Designing a nanobody against a PIN domain protein

The target is a PIN domain-containing protein from Methanomicrobiales.

Target sequence: MNNLVIIDTNVLVSGLLNPNGKPAVIIRMMITNFLRIVLDNRIFQEYRVVLSRTKFQFSPDDIEPLLSFFKTNGLWILPPPMLLHLPDPSDLPFIELAHHTHAPVITGNRKHFPDDIIVMTPSEFLQQKSMNNTK

Starting nanobody, numbered sequentially along the chain: QVQLQESGGGLVQPGGSLRLSCAASGSTISGSILGWYRQPPGKQREWVATIILSRMKLYADSVKGRFAISRDNAKNTVYLQMNDLKPEDTAVYYCNAFIDGRNSWGQGTQVTVSS

Predicted structure:
């Protein structure tokens, strides 16, 4: 079955900007159904807003198929609310999903996330999958 | 409603080349995620390549540097150029498209690499 992952928005941006990087491998694994993205409405809306920023030069026609794929194939969760005081309140949905599902948050910016959830960079996540296959 | 038809398979010697085509009908491919998969004899289907956006092309490690995915939106067609073919590339190759919230698959085209 698919492994659940929570994807920080910057991993999507990085993967779309550099198809040879580790973030792009994470996108490939989601598209090929090896990984299943965990979502809520707040996270999905953040993806739409951020990927539509003009500085990235992604066309709407190119972004919408990816967003439609996540909408259709993702695991939609309404996590229990948490009362947290965060430097960046936009991190709250990712943290709530991670607490509820125990799925790892994949991010290049691990310092944004607390120590009581599973947080991995794309490189760390892919290295873990390689070692599990050898056992 | 999207219908995909692969063509271009055949028998080729090791080191040879083939170009697979996948023609789509019933919807345009311009707003889609397109891919190629293959099923070797006696094995499960495996991913080969995906094209997202005009510039994002992803490949399985086993084919990097040898295969190239491309698309022609005007012809509603996706291609897989396969170079330096090896016996382990022998498989039925399937075109896949994610269009309008649905996965569509072609019927497959046989590629056989044998001396």
């Amino acid at each position: 079955m698919n492994n659940l992952v929570i994807i920080d928005t910057n991993v999507l941006v990085s993967g779309l900007l550099n198809p040879n990087g580790k973030p792009a491998v994470i996108i490939r694994m989601m598209i090929t159904n090896f990984l299943r993205i965990v979502l809520d409405n707040r996270i999905f809306q953040e993806y739409r807003v951020v990927l539509s920023r003009t500085k990235f030069q992604f066309s709407p026609d190119d972004i919408e198929p990816l967003l439609s794929f996540f909408k259709t194939n993702g695991l939609w969760i309404l996590p229990p609310p948490m009362l947290l005081h965060l430097p960046d309140p936009s991190d709250l949905p990712f943290i709530e999903l991670a607490h509820h599902t125990h799925a790892p948050v994949i991010t290049g910016n691990r310092k944004h996330f607390p120590d009581d959830i599973i947080v991995m960079t794309p490189s760390e996540f892919l290295q873990q999958k390689s070692m599990n296959n050898t056992k | 409603q999207v219908q995909l038809q692969e063509s271009g398979g055949g028998l080729v010697q090791p080191g040879g080349s083939l170009r697979l085509s996948c023609a789509a009908s019933g919807s345009t491919i311009s707003g889609s995620i397109l891919g190629w998969y293959r099923q070797p004899p006696g094995k499960q289907r495996e991913w080969v390549a995906t094209i997202i956006l005009s510039r994002m092309k992803l490949y399985a490690d086993s084919v990097k540097g040898r295969f190239a995915i491309s698309r022609d939106n005007a012809k509603n067609t996706v291609y897989l150029q396969m170079n330096d073919l090896k016996p382990e590339d022998t498989a039925v190759y399937y075109c896949n498209a994610f269009i309008d919230g649905r996965n569509s698959w072609g019927q497959g085209t046989q590629v056989t690499v044998s001396s």

Nothing here rests on measurement: all structures and effects on binding are predicted.

1. Is K57→I, in the binder's CDR2, predicted to weaken binding? No, binding looks essentially unaffected. Lysine only grazes the target's P19, and isoleucine does the same. With so little contact, exchanging a charged side chain for a hydrophobic one seems to matter little here. The starting sequence remains the working design.

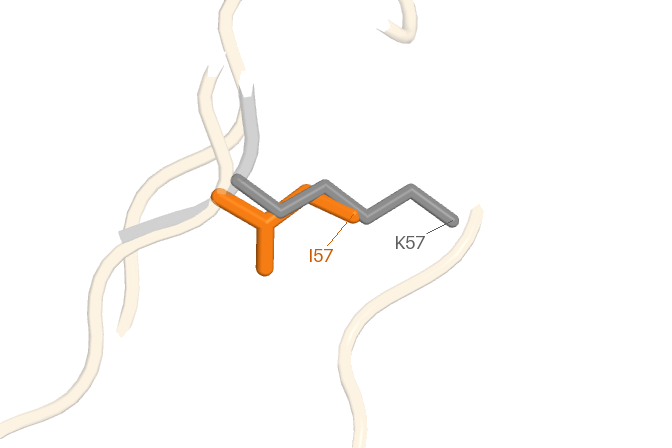
The K57→I site, with the old side chain gray and the new one orange; target residues are blue in these close-ups, but none is near enough to appear here. These views use one predicted model apiece and draw its polar contacts as dashes; the discussion ignores those that don't recur across predictions.

2. How does the S32→K/L53→A variant fare against the working design? It is predicted to fare about equally. In CDR1, lysine brushes the target's P65 as serine did, and in CDR2, alanine rests against the target's D62 as leucine did. The binder's F98 trades contact with target S68 for N73. Leucine's bulk appears dispensable beside the acidic D62, although the paired replacements could mask each other. Neither is kept.

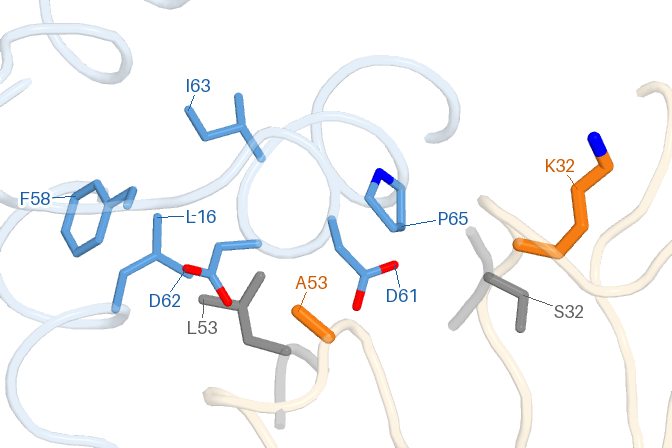
S32→K/L53→A, with target residues including D61, D62 and P65.

3. Is the G31→R/L53→T variant expected to enhance binding? Yes, it is. The CDR1 glycine hardly reached the target's D61 and P65, whereas arginine lies against D61 and forms a salt bridge with it. Threonine keeps leucine's contact with target D62 while offering a smaller, more polar surface. Both plausibly suit this acidic patch, but the gain cannot be assigned to either alone. Both enter the working design.

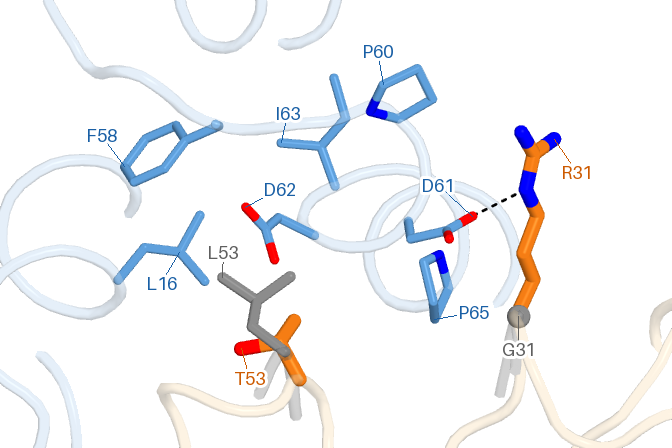
G31→R/L53→T, with target residues including D61, D62 and P65.

4. In which direction does I52→T push predicted binding? Sharply downward. This CDR2 isoleucine packs against the target's I31, and with threonine the complex can no longer be modelled with confidence. New contacts therefore cannot be read, but a shorter side chain bearing a hydroxyl is probably a poor partner for this hydrophobic spot. I52 stays.

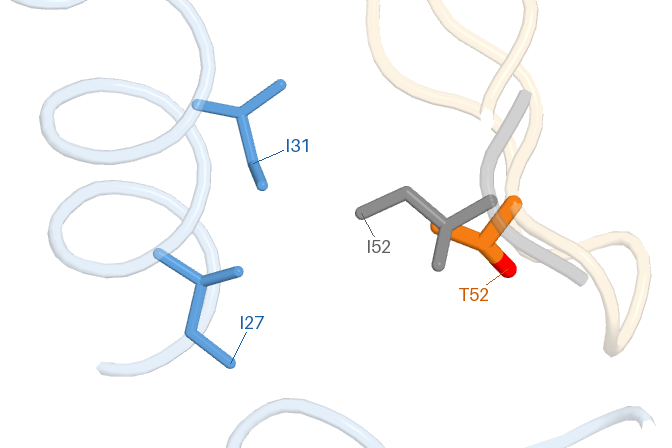
I52→T, with the variant laid onto the earlier design's pose beside target I27 and I31.

5. Does N103→R, in CDR3, weaken binding in the model? No, it strengthens it. Asparagine had no stable contact with the target, while the longer arginine hydrogen-bonds to the backbone of target I31. Elsewhere, the binder's R55 gains a hydrogen bond to the backbone of target Q57, and its F98 shifts from target S68 and T72 to N73. Arginine's reach likely helps, perhaps along with these adjustments. The replacement is kept.

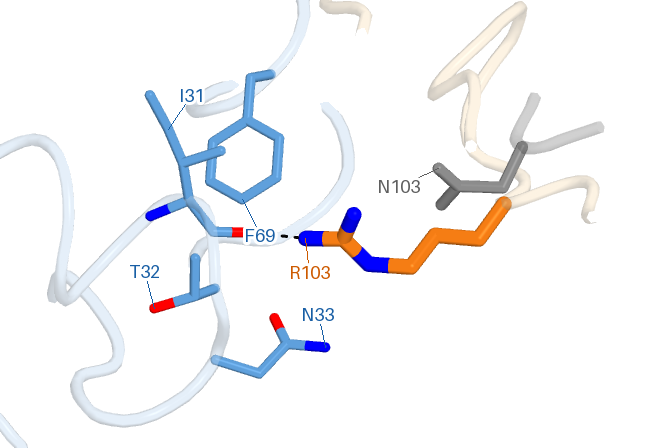
N103→R, with target I31, T32, N33 and F69.

6. How does the R103→Y variant compare with the working design? It is predicted to fare worse. Tyrosine also hydrogen-bonds to the backbone of target I31, and adds packing against target F69. The binder's F98 regains target T72, while its L58 loses target P19. These contacts do not clearly explain the decline, but they suggest that the hydrogen bond is not all that arginine offers; its charge or flexibility may count too. R103 stays.

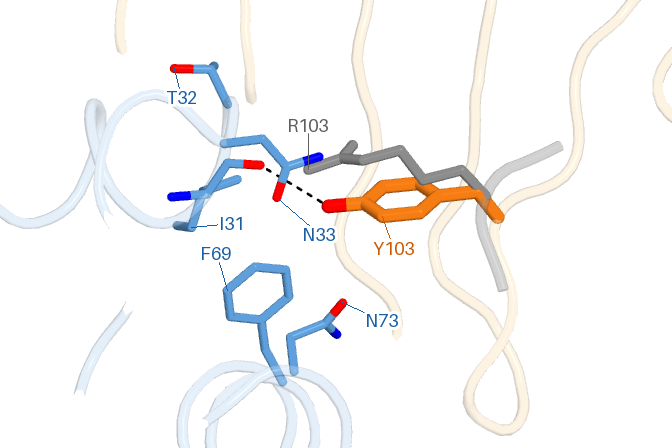
R103→Y, with target I31, T32, N33, F69 and N73.

7. Does the I52→Y variant enhance modelled binding? No, it greatly reduces it. Tyrosine keeps isoleucine's contact with target I31 and also reaches target L16. However, the binder's M56 loses target A24 and I27, and its I33 loses target F69. The ring seems too bulky for the site, making room for itself at the expense of its neighbours' packing. The working design keeps isoleucine.

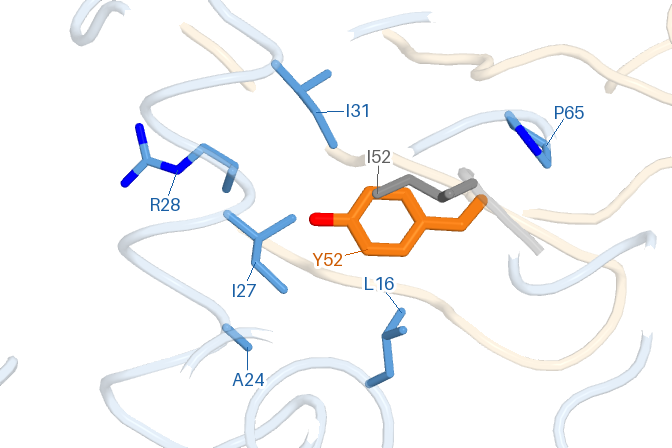
I52→Y, with target residues including L16, A24, I27 and I31.

8. Which way is I33→Q, in CDR1, expected to move binding? Far downward. Isoleucine sits against the target's I31, P65 and F69, a thoroughly nonpolar cluster, and glutamine yields no reliable model of the complex. A likely reason is that burying an amide there sheds water without supplying hydrogen-bond partners in return. The replacement is dropped.

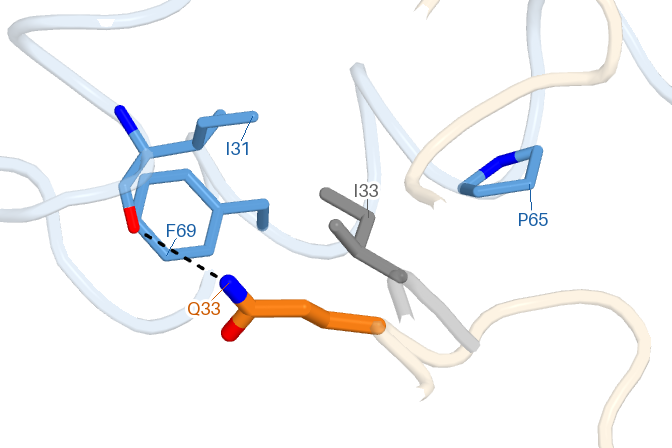
I33→Q, with target I31, P65 and F69.

9. Does K57→I weaken predicted binding when made in the current working design? No, it strengthens it. Either side chain still only skims the target's P19, so direct contact does not explain the gain. Nearby, the binder's I52 adds packing against target I27 and R28, and its S54 hydrogen-bonds to target D62. The replacement may help CDR2 settle, and its earlier neutral result suggests that this depends on the surrounding sequence. I57 is carried forward.

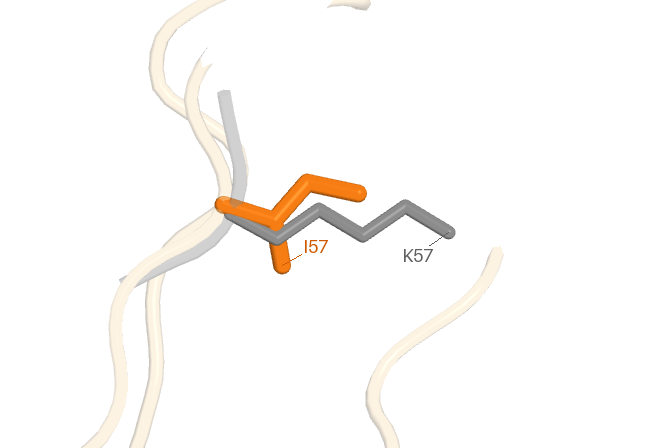
K57→I, with no target residue close enough to be drawn.

10. How does the F98→L variant fare against the working design? It fares better in the prediction. This CDR3 position packs against the target's F69 with either side chain. With leucine, the backbones of binder D100 and G101 gain hydrogen bonds to target T72 and N73, respectively, although binder I33 loses target F69 and binder I52 loses target I27 and R28. The smaller hydrophobic residue may let CDR3 lie closer to the target's helix. L98 joins the working design.

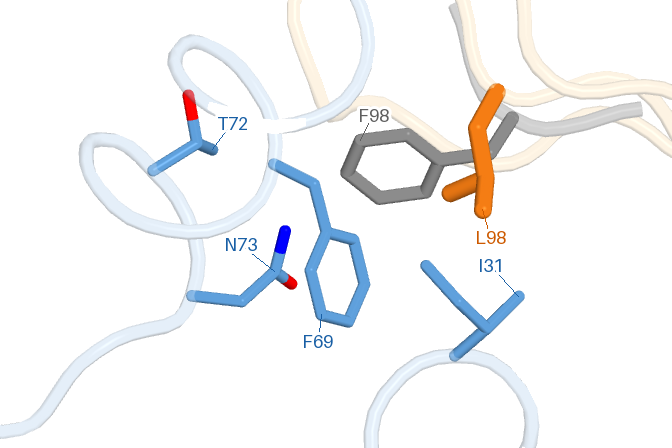
F98→L, with target I31, F69, T72 and N73.

11. Does the S32→R variant enhance computed binding? No, binding is about unaltered. Serine grazed the target's P65, and arginine finds no lasting partner. Binder I33 recovers target F69 and binder I52 recovers target I27 and R28, but binder D100 loses its hydrogen bond to target T72. As with lysine earlier, a positive charge here brings no evident benefit. The variant is set aside.

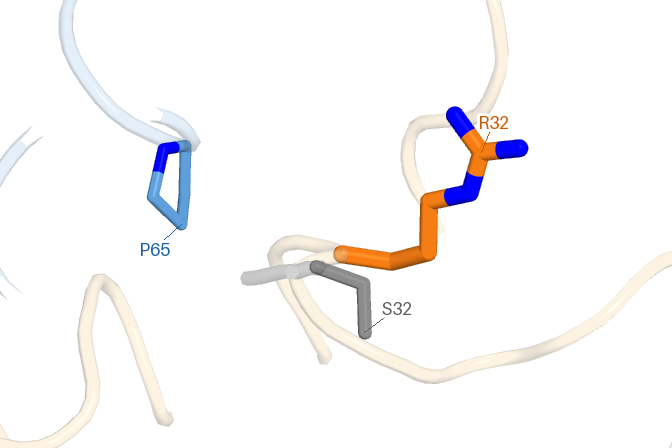
S32→R, with target P65.

12. In which direction does I52→L/L98→F push predicted binding? Downward. At 52, isoleucine's light touch on target I27 and D61 gives way to leucine packing against target I31 and L66. At 98, phenylalanine keeps target F69 and adds S68. Binder I33 also regains F69, but the CDR3 backbone hydrogen bonds to target T72 and N73 disappear. Since those bonds arrived with F98→L alone, its reversal probably contributes to the loss, while the effect of I52→L remains uncertain. Neither is kept.

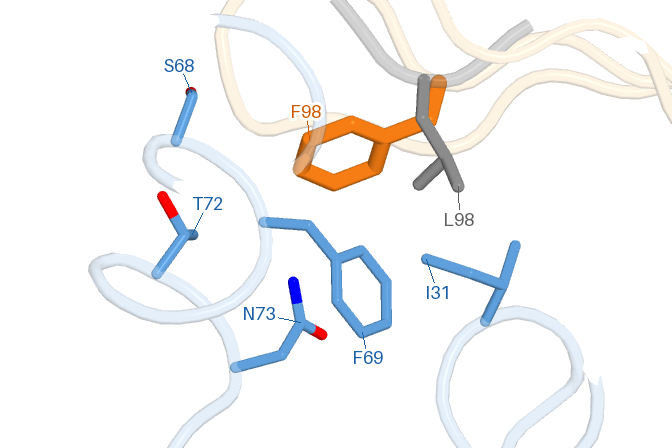
L98→F, with target I31, S68, F69, T72 and N73.

13. Is R31→S/I52→V expected to weaken binding? No, binding looks much the same. Serine gives up arginine's packing and salt bridge with target D61 and only brushes P65. Valine exchanges faint contacts with target I27 and D61 for equally faint ones with target I31, P65 and L66. Meanwhile, binder S54 hydrogen-bonds to target D62, binder R55 packs against it, and binder I33 regains target F69. These gains may compensate, so the salt bridge does not look essential. Valine is shaped like threonine, and its tolerance here hints that polarity was the trouble with T52. The working design is unchanged.

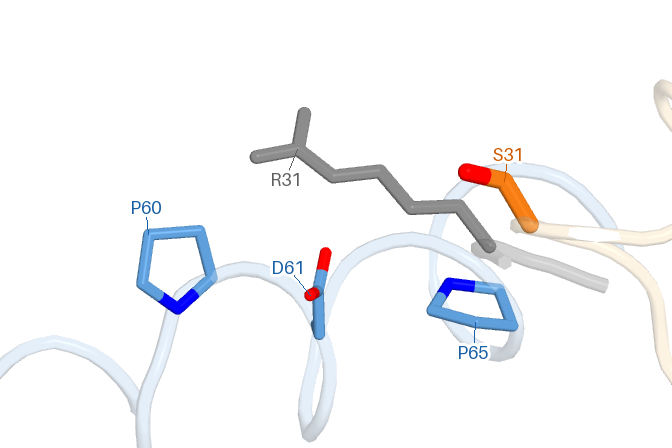
R31→S, with target P60, D61 and P65.

14. How does the S32→A variant compare with the working design? It is predicted to fare better. Serine's slight contact with target P65 goes, and alanine makes no steady contact of its own. Instead, binder I52 gains packing against target R28 and I31, and binder L58 against target A24. The benefit appears indirect, perhaps because a small nonpolar residue helps the loops seat themselves. A32 is kept.

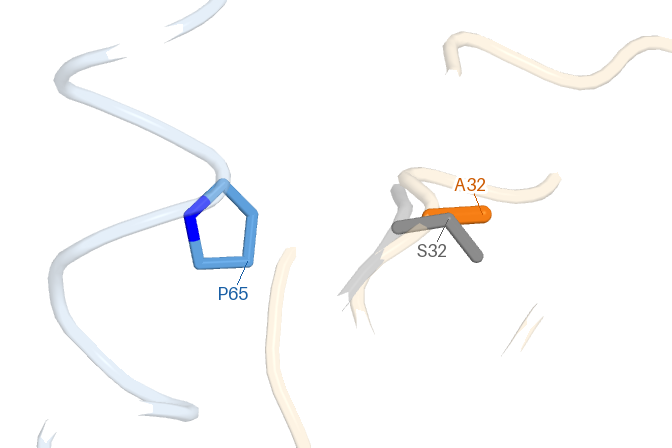
S32→A, with target P65.

15. Does the L98→N variant enhance binding in the model? No, it reduces it. Leucine packs against target I31 and F69, whereas asparagine retains only F69. Binder I33 picks up F69, but binder L58 loses target R28. Asparagine is close to leucine in size, so its polarity is the likelier mismatch with this hydrophobic surface. L98 stays.

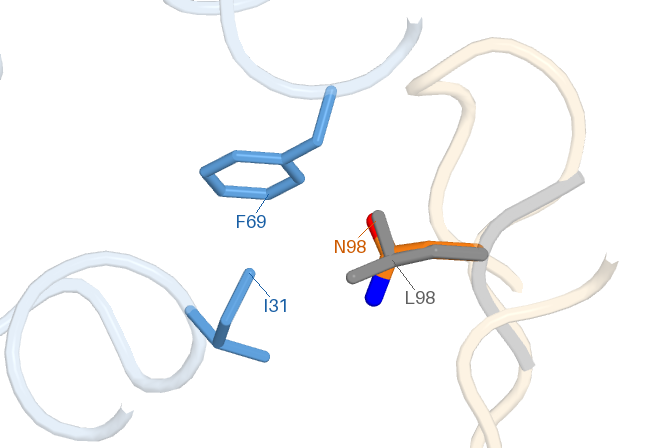
L98→N, with target I31 and F69.

The best design overall is variant 14, which carries G31→R/S32→A/L53→T/K57→I/F98→L/N103→R. It has a confidently modelled interface and is predicted to bind far better than the starting nanobody.

Final sequence: QVQLQESGGGLVQPGGSLRLSCAASGSTISRAILGWYRQPPGKQREWVATIITSRMILYADSVKGRFAISRDNAKNTVYLQMNDLKPEDTAVYYCNALIDGRRSWGQGTQVTVSS

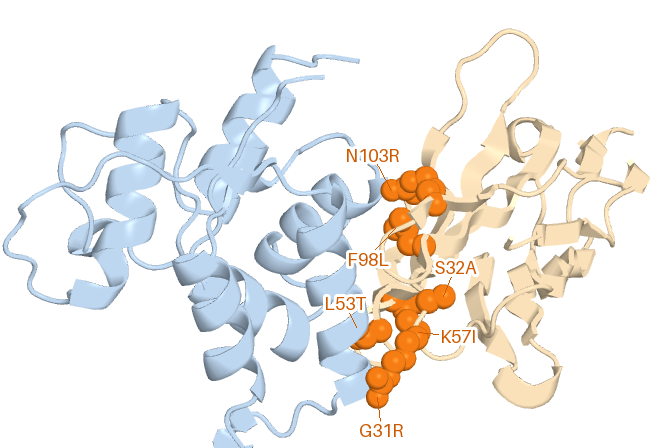
The final complex, with the target pale blue, the binder pale orange and the side chains that differ from the start as orange spheres.

For this target, the predictions favor medium-sized aliphatic side chains at binder positions 33, 52 and 98, covering the hydrophobic surface formed by target I27, I31, P65 and F69. Binder M56 and L58 extend the packing around target A24, and framework Y37 and W47 rest on target T32, though none of these was varied.

Around that core, the predictions favor arginine at binder 103, reaching the backbone of target I31, and a CDR3 backbone that hydrogen-bonds to target T72 and N73. Binder R31, T53 and S54 suit the target's acidic D61 and D62, with some latitude at 31 and 53. Binder A32 and I57 seem to help indirectly. The models argue against polar side chains at binder 33, 52 and 98 and against aromatic rings at 52, 98 and 103, even where a ring adds contacts of its own.